# Designing a nanobody against the HrpB C-terminal domain

The target is an ATP-dependent RNA helicase HrpB C-terminal domain-containing protein from Terriglobia, possibly just one domain of it: MTPGRRSQRGSGFPEIAPERLRLPGGRQVRVHYERDQPPWIASRLQDFFGMRETPAVARGAVPLVVRLLAPNQRPMQMTSDLAGFWQRLYPQVRKELARRYPKHVWPERP

The starting binder is a nanobody: QVQLVETGGGLVQPGGSLRLSCTASGFSLRLFMVTWYRQAPGKQRELVAVINSLGSETNYTDSVRGRFTISRDNTKNMVYLQMNSLKPEDTAVYYCNVMDDRSWGQGTQVTVSS

Co-folded model of the target and the binder:
Amino acid sequence: MTPGRRSQRGSGFPEIAPERLRLPGGRQVRVHYERDQPPWIASRLQDFFGMRETPAVARGAVPLVVRLLAPNQRPMQMTSDLAGFWQRLYPQVRKELARRYPKHVWPERP
Amino acid sequence: QVQLVETGGGLVQPGGSLRLSCTASGFSLRLFMVTWYRQAPGKQRELVAVINSLGSETNYTDSVRGRFTISRDNTKNMVYLQMNSLKPEDTAVYYCNVMDDRSWGQGTQVTVSS
Repeated sequence: MTPGRRSQRGSGFPEIAPERLRLPGGRQVRVHYERDQPPWIASRLQDFFGMRETPAVARGAVPLVVRLLAPNQRPMQMTSDLAGFWQRLYPQVRKELARRYPKHVWPERP
Repeated sequence: QVQLVETGGGLVQPGGSLRLSCTASGFSLRLFMVTWYRQAPGKQRELVAVINSLGSETNYTDSVRGRFTISRDNTKNMVYLQMNSLKPEDTAVYYCNVMDDRSWGQGTQVTVSS
């Protein structure tokens, strides 16, 4: 068994362990698979507008940790509960973002 | 450039407590995650604790879970690390950071010794 013997199932099958994910605005981000921590992605908060639920790999079995970045690329939030972030935290984070980054658009209902 | 300042270290006996503080002058921490790291002599810097921008979510490395508490007071532009039940293996220089490779402060020495 030539191809399947050398490759791990997860590493050779993008639908289980994809190397990149597409965010709602079309941007693709790299999925980081590191030993001893859950897989994770990072992008600016606005790149996640329109994404209601935490993305997952392994056909939904393994939720990603999402690192939400400010426009200056510094992390503001690291969560595996993106829906909870939109509901509970984003309203206050939005006020701070609008104050610090007034030239950016921060919708009330992303 | 962000300049973070760590304070509150000292010499303490095993089982004792210390509270470390982290602030930044001229820079608001409100939007940003803050992480505490530590570095013992001859070892690599290791993650200790992390807190999100609003203080609603925290995480810890396993060796300190249940003993250390990270918190923040955004009205004072401060992040804290409350260290309880200190052990000799907690001896290190402790640093805070906004997960930014641009600068590290001097850190604050914590020494746990009888």

The target site includes strand residues R67 and M76 to T79, loop residues such as N72, R74 and P75, and helical residues between R88 and R100. Numbering runs sequentially along each chain, without an antibody scheme.

All structures and effects come from comparing computer predictions of the complex, and none is measured. Each candidate mutates the parent sequence, the best binder so far.

## L31K + S53T + V98Y

What happens when all three binding loops (CDRs) change together?

The candidate comes out behind in the prediction. Neither it nor the starting binder is placed reliably on the target, so contacts cannot explain why.

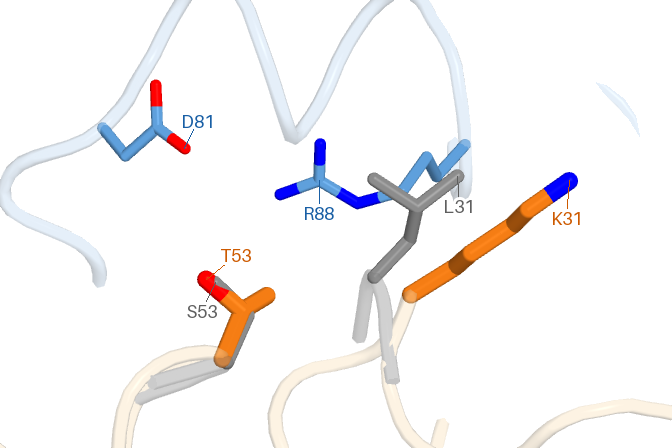
L31K and S53T near target D81 and R88, with the old binder overlaid on the new pose (old side chains gray, new orange, target blue). Only one of the repeated predictions is pictured each time, with dashes for its possible hydrogen bonds; the text follows the consensus of the predictions, so the two can differ.

## F27L

How does leucine compare with phenylalanine at this CDR1 position?

It is strongly favored by the calculation and enters the parent sequence. The binder now has a defined pose, with L27 against target R74. The smaller side chain may fit more easily, though there is no dependable earlier pose to compare.

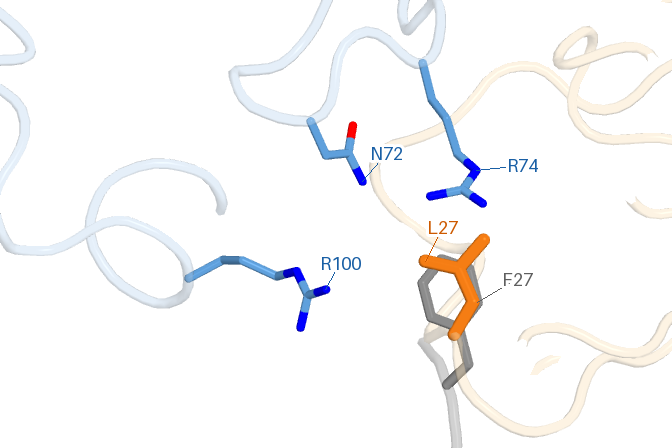
F27L with target N72, R74 and R100.

## F32L

What does the same exchange do further along CDR1?

Predicted binding is essentially unchanged, and F32 stays. Its ring touches target A70, N72 and R74, whereas leucine reaches only R74. Binder N52 and S53 lose hydrogen bonds to the target backbone, while M99 gains packing against target M78, perhaps compensating.

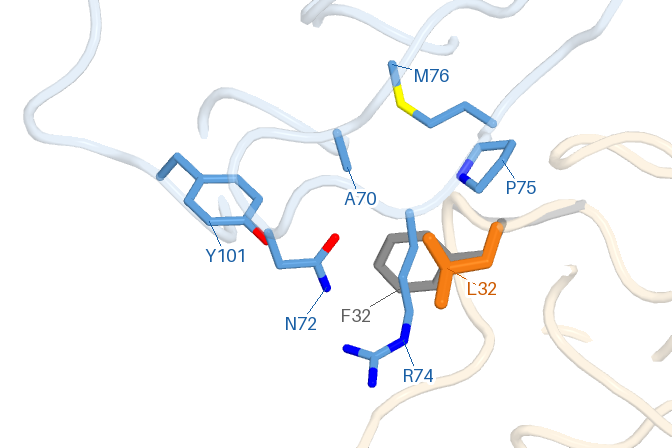
F32L with target A70, N72, R74 and neighbors.

## S56G + V98Q + D100T

What follows from one mutation in CDR2 and two in CDR3?

The combination is predicted to improve binding and is carried forward. Q98 hydrogen-bonds to target R74, where valine only packed, while T100 gives up aspartate's salt bridge to that arginine. G56 merely grazes target L89, which serine rested against, and binder M99 shifts from target P75 to M78. This comparison cannot apportion credit among the mutations.

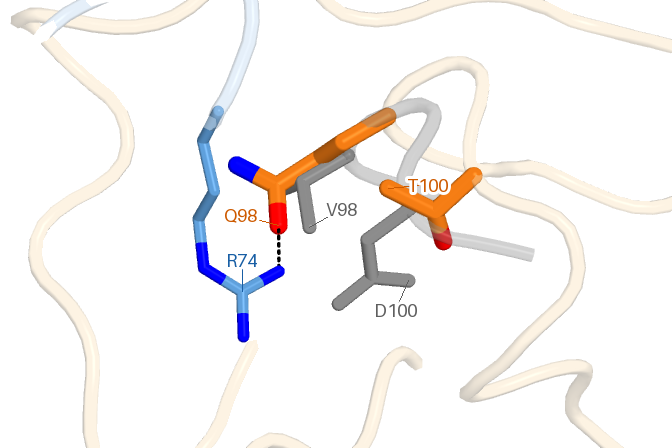
V98Q and D100T beside target R74.

## N52D

Does it matter whether this CDR2 side chain is an amide or an acid?

The acid is disfavored by the calculation. N52 hydrogen-bonds to target Q77 and the backbone of M78. D52 keeps only the packing against Q77, and binder V50 loses contact with target M78. Aspartate's side chain cannot donate hydrogen bonds, which plausibly explains the loss.

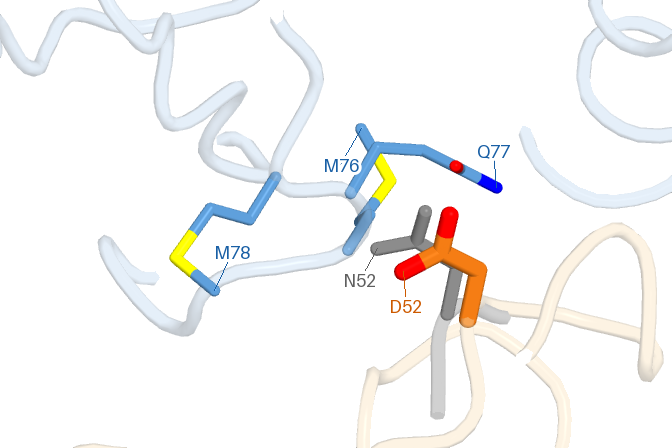
N52D with target M76, Q77 and M78.

## L31D

How does an acid fare in place of this CDR1 leucine?

By the model, the candidate is much less likely to bind. L31 lies against target M76 and L97, whereas the mutant has no reliable pose. Burying a charge against these hydrophobic residues is probably costly.

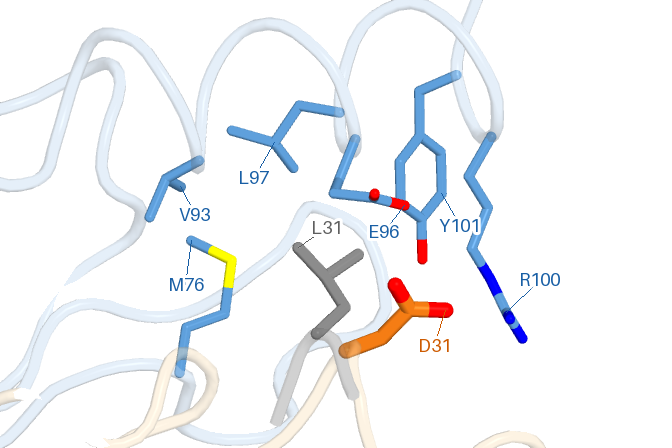
L31D overlaid on the parent pose, near target M76, E96, L97 and R100.

## Q98V

What if CDR3 position 98 alone returns to valine?

The reversion falls far behind in the prediction. The hydrogen bond to target R74 disappears, valine finds no lasting contact, and the pose changes. Valine did pack there while binder D100 supplied a salt bridge, which suggests that R74 needs a polar partner in CDR3.

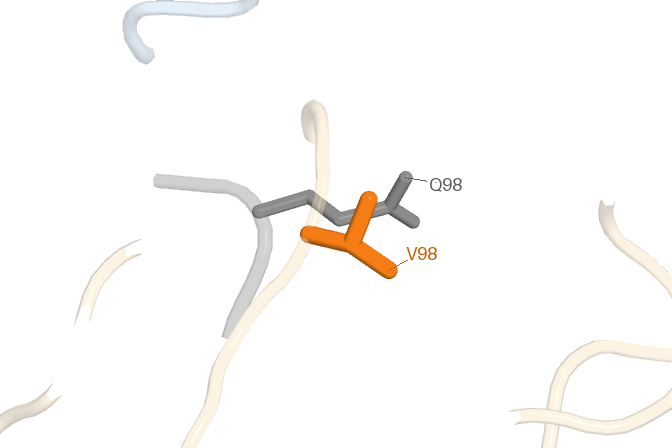
Q98V with the old binder overlaid on the new pose and no target residue close enough to draw.

## F32Y + M33W + M99V

What comes of enlarging two CDR1 residues and shortening one in CDR3?

This is predicted to impair binding severely, leaving no trustworthy pose. In the parent sequence, F32 contacts target N72, R74 and R100, M33 lies along target P75 to M78, and M99 meets target R67 and M78. Tryptophan may crowd the strand, but any of these mutations could be responsible.

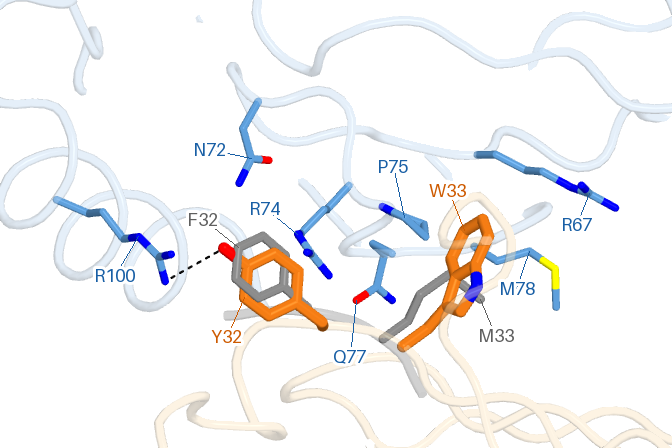
F32Y and M33W with target N72, R74, P75, M78 and neighbors.

## L31K

How does a positive charge do at CDR1 position 31 on its own?

The calculation strongly disfavors it. Leucine's packing against target M76 and L97 gives way to an uncertain placement. Since both charges fare badly, this spot appears to need a hydrophobic side chain, even with target E96 nearby.

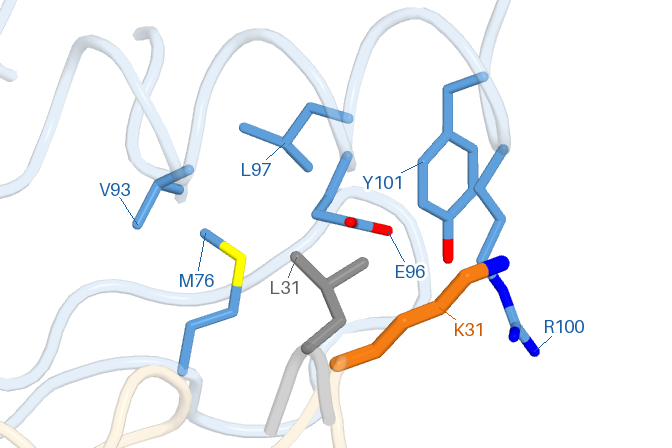
L31K overlaid on the parent pose, near target M76, E96, L97 and R100.

## M33E

What is the effect of glutamate at CDR1 position 33?

Predicted binding drops sharply. M33 packs along target P75 to M78 and makes a backbone-to-backbone hydrogen bond with P75, but the mutant cannot be placed with confidence. Glutamate has similar reach, so its charge probably suits this proline and methionine surface poorly.

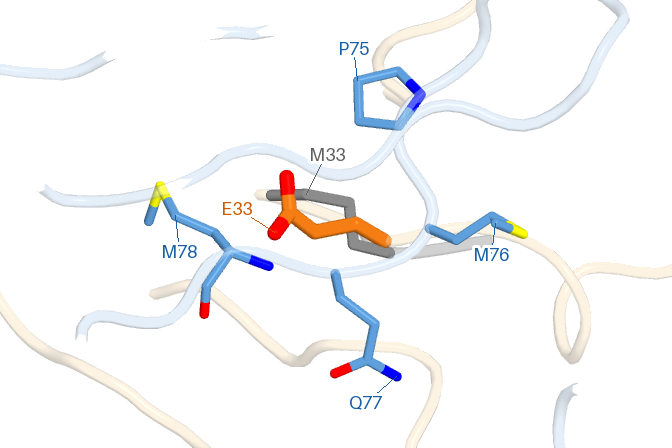
M33E overlaid on the parent pose, with target P75 to M78.

## M33E + S53I + M99F

And if that glutamate comes with bulkier hydrophobic residues in CDR2 and CDR3?

This candidate also trails the parent sequence by a wide margin in the prediction, with no settled pose. It additionally alters S53, which hydrogen-bonds to target M76 and Q77, and M99, which touches target R67 and M78. M33E alone suffices for a large loss, so the other mutations cannot be judged.

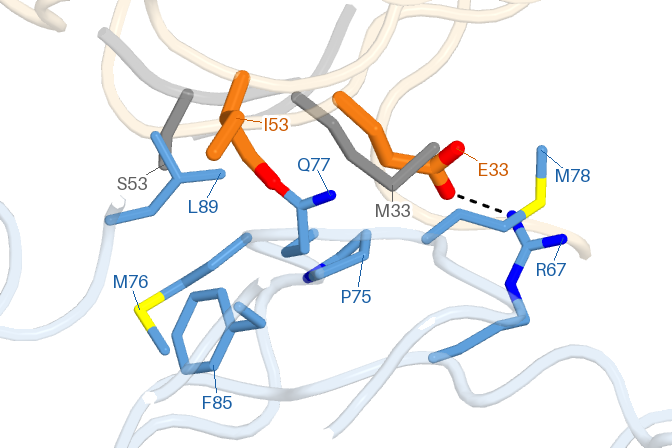
M33E and S53I with target P75 to M78 and neighbors.

## S53D

How does aspartate compare with serine in CDR2?

It makes binding far less likely, by the model. S53 packs against target M76, bonds to its backbone and also hydrogen-bonds to target Q77. D53 yields no dependable pose, perhaps because a larger, charged group cannot fit so close to the strand.

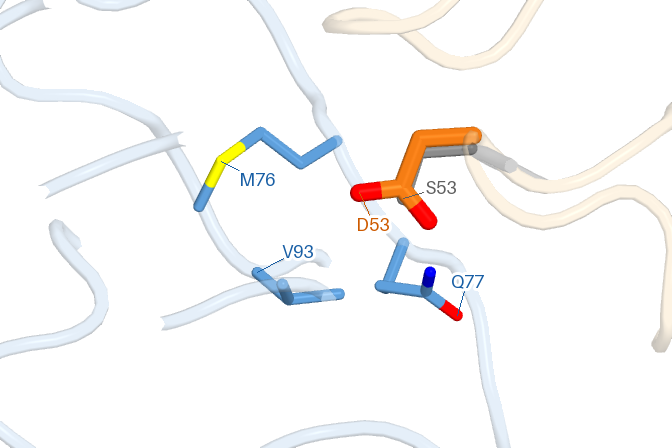
S53D overlaid on the parent pose, with target M76, Q77 and V93.

## L54I

Does moving the branch point of this CDR2 side chain matter?

The two come out about level in the prediction, and L54 is retained. Isoleucine keeps the packing against target Q92 and V93, loses E96, and adds a hydrogen bond from its backbone to target Q77. Binder L31 also gains contact with target R100. Either shape seems acceptable to the helix.

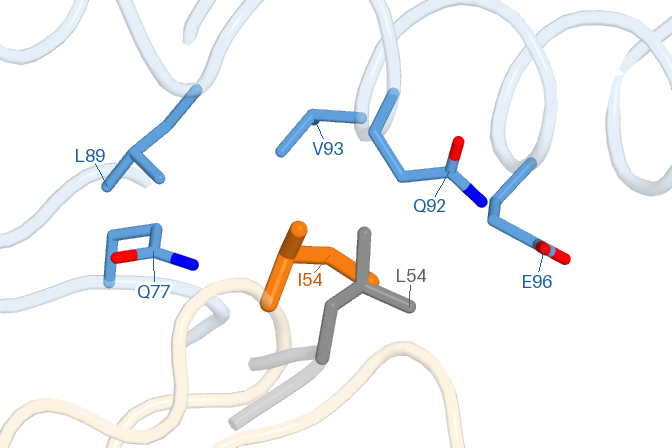
L54I with target Q77, Q92, V93 and E96.

## R102D

What does reversing a charge in CDR3 do?

It is favored by the calculation and joins the parent sequence. R102 has no persistent target contact, whereas D102 forms a salt bridge with target R74. The gain likely comes from giving that arginine an oppositely charged partner alongside binder Q98.

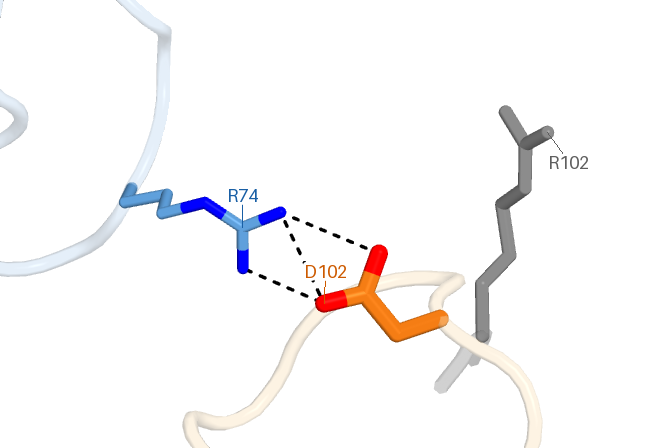
R102D beside target R74.

## L27G

What happens without a side chain at CDR1 position 27?

Glycine is predicted to impair binding. L27 only brushes target R74 and R100, and G27 loses even that. Binder V2 also loses its packing against target R74, and binder E57 its salt bridge with target R88. Leucine may help shape the loop, with glycine too flexible and phenylalanine too bulky.

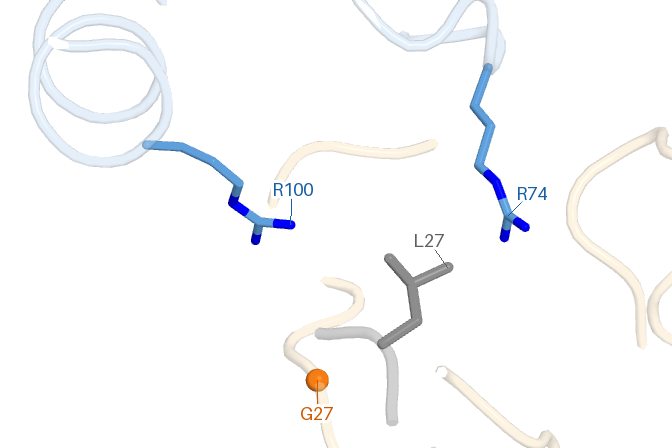
L27G with target R74 and R100.

## L54S

How does a small polar residue do at CDR2 position 54?

Serine comes out far behind in the prediction. Its backbone hydrogen-bonds to target Q77, but leucine's packing against target Q92 and V93 is gone. Isoleucine makes the same bond while keeping that packing, so the missing nonpolar bulk is the likely cause.

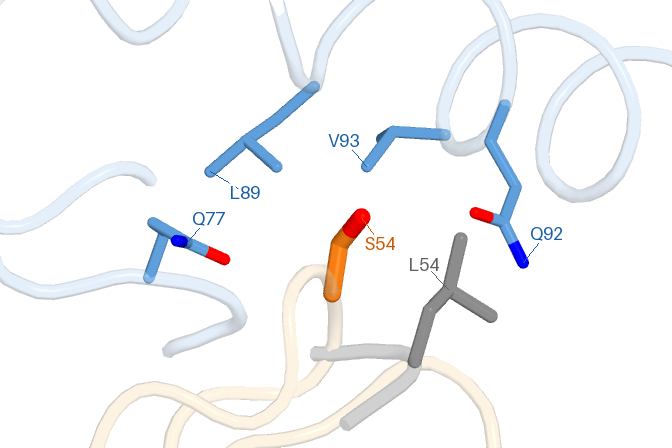
L54S with target Q77, L89, Q92 and V93.

## What this target wants from a binder

The best design carries F27L + S56G + V98Q + D100T + R102D and is far ahead of the start in the prediction, with a confidently modelled interface: QVQLVETGGGLVQPGGSLRLSCTASGLSLRLFMVTWYRQAPGKQRELVAVINSLGGETNYTDSVRGRFTISRDNTKNMVYLQMNSLKPEDTAVYYCNQMTDDSWGQGTQVTVSS

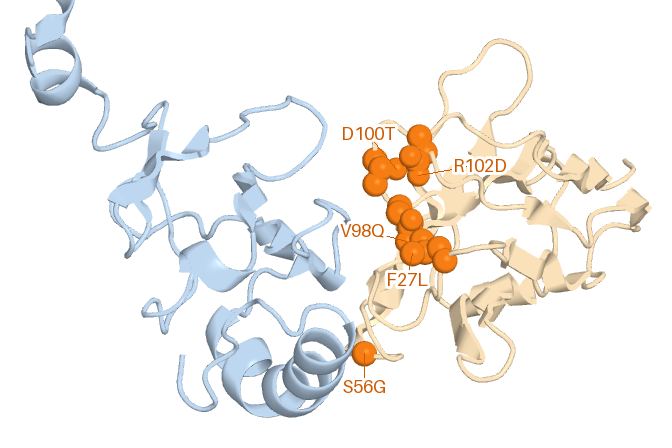
The final complex, with the target pale blue, the binder pale orange and mutated side chains as orange spheres.

The predictions favor a binder that lies along target P75 to M78. Binder M33 and S53 pair with that stretch backbone to backbone, N52 adds a hydrogen bond, and V50 and M99 cover target M78. The preferred side chains are a flexible nonpolar one at 33, an amide at 52 and a small polar one at 53.

Toward the helix, the predictions favor hydrophobic binder residues: leucine at 31 against target M76 and L97, and leucine or isoleucine at 54 against target Q92 and V93. Binder R30 and E57 form salt bridges with target E96 and R88, respectively, although neither is tested by mutation.

Around target R74, they favor a hydrogen-bonding glutamine at binder position 98, an acid at 102 and leucine at 27, with either phenylalanine or leucine at 32.

They disfavor charge at binder position 31, acids at 33, 52 or 53, serine at 54, and glycine or phenylalanine at 27. An added charge appears useful where it meets an opposite one without displacing existing packing or hydrogen bonds.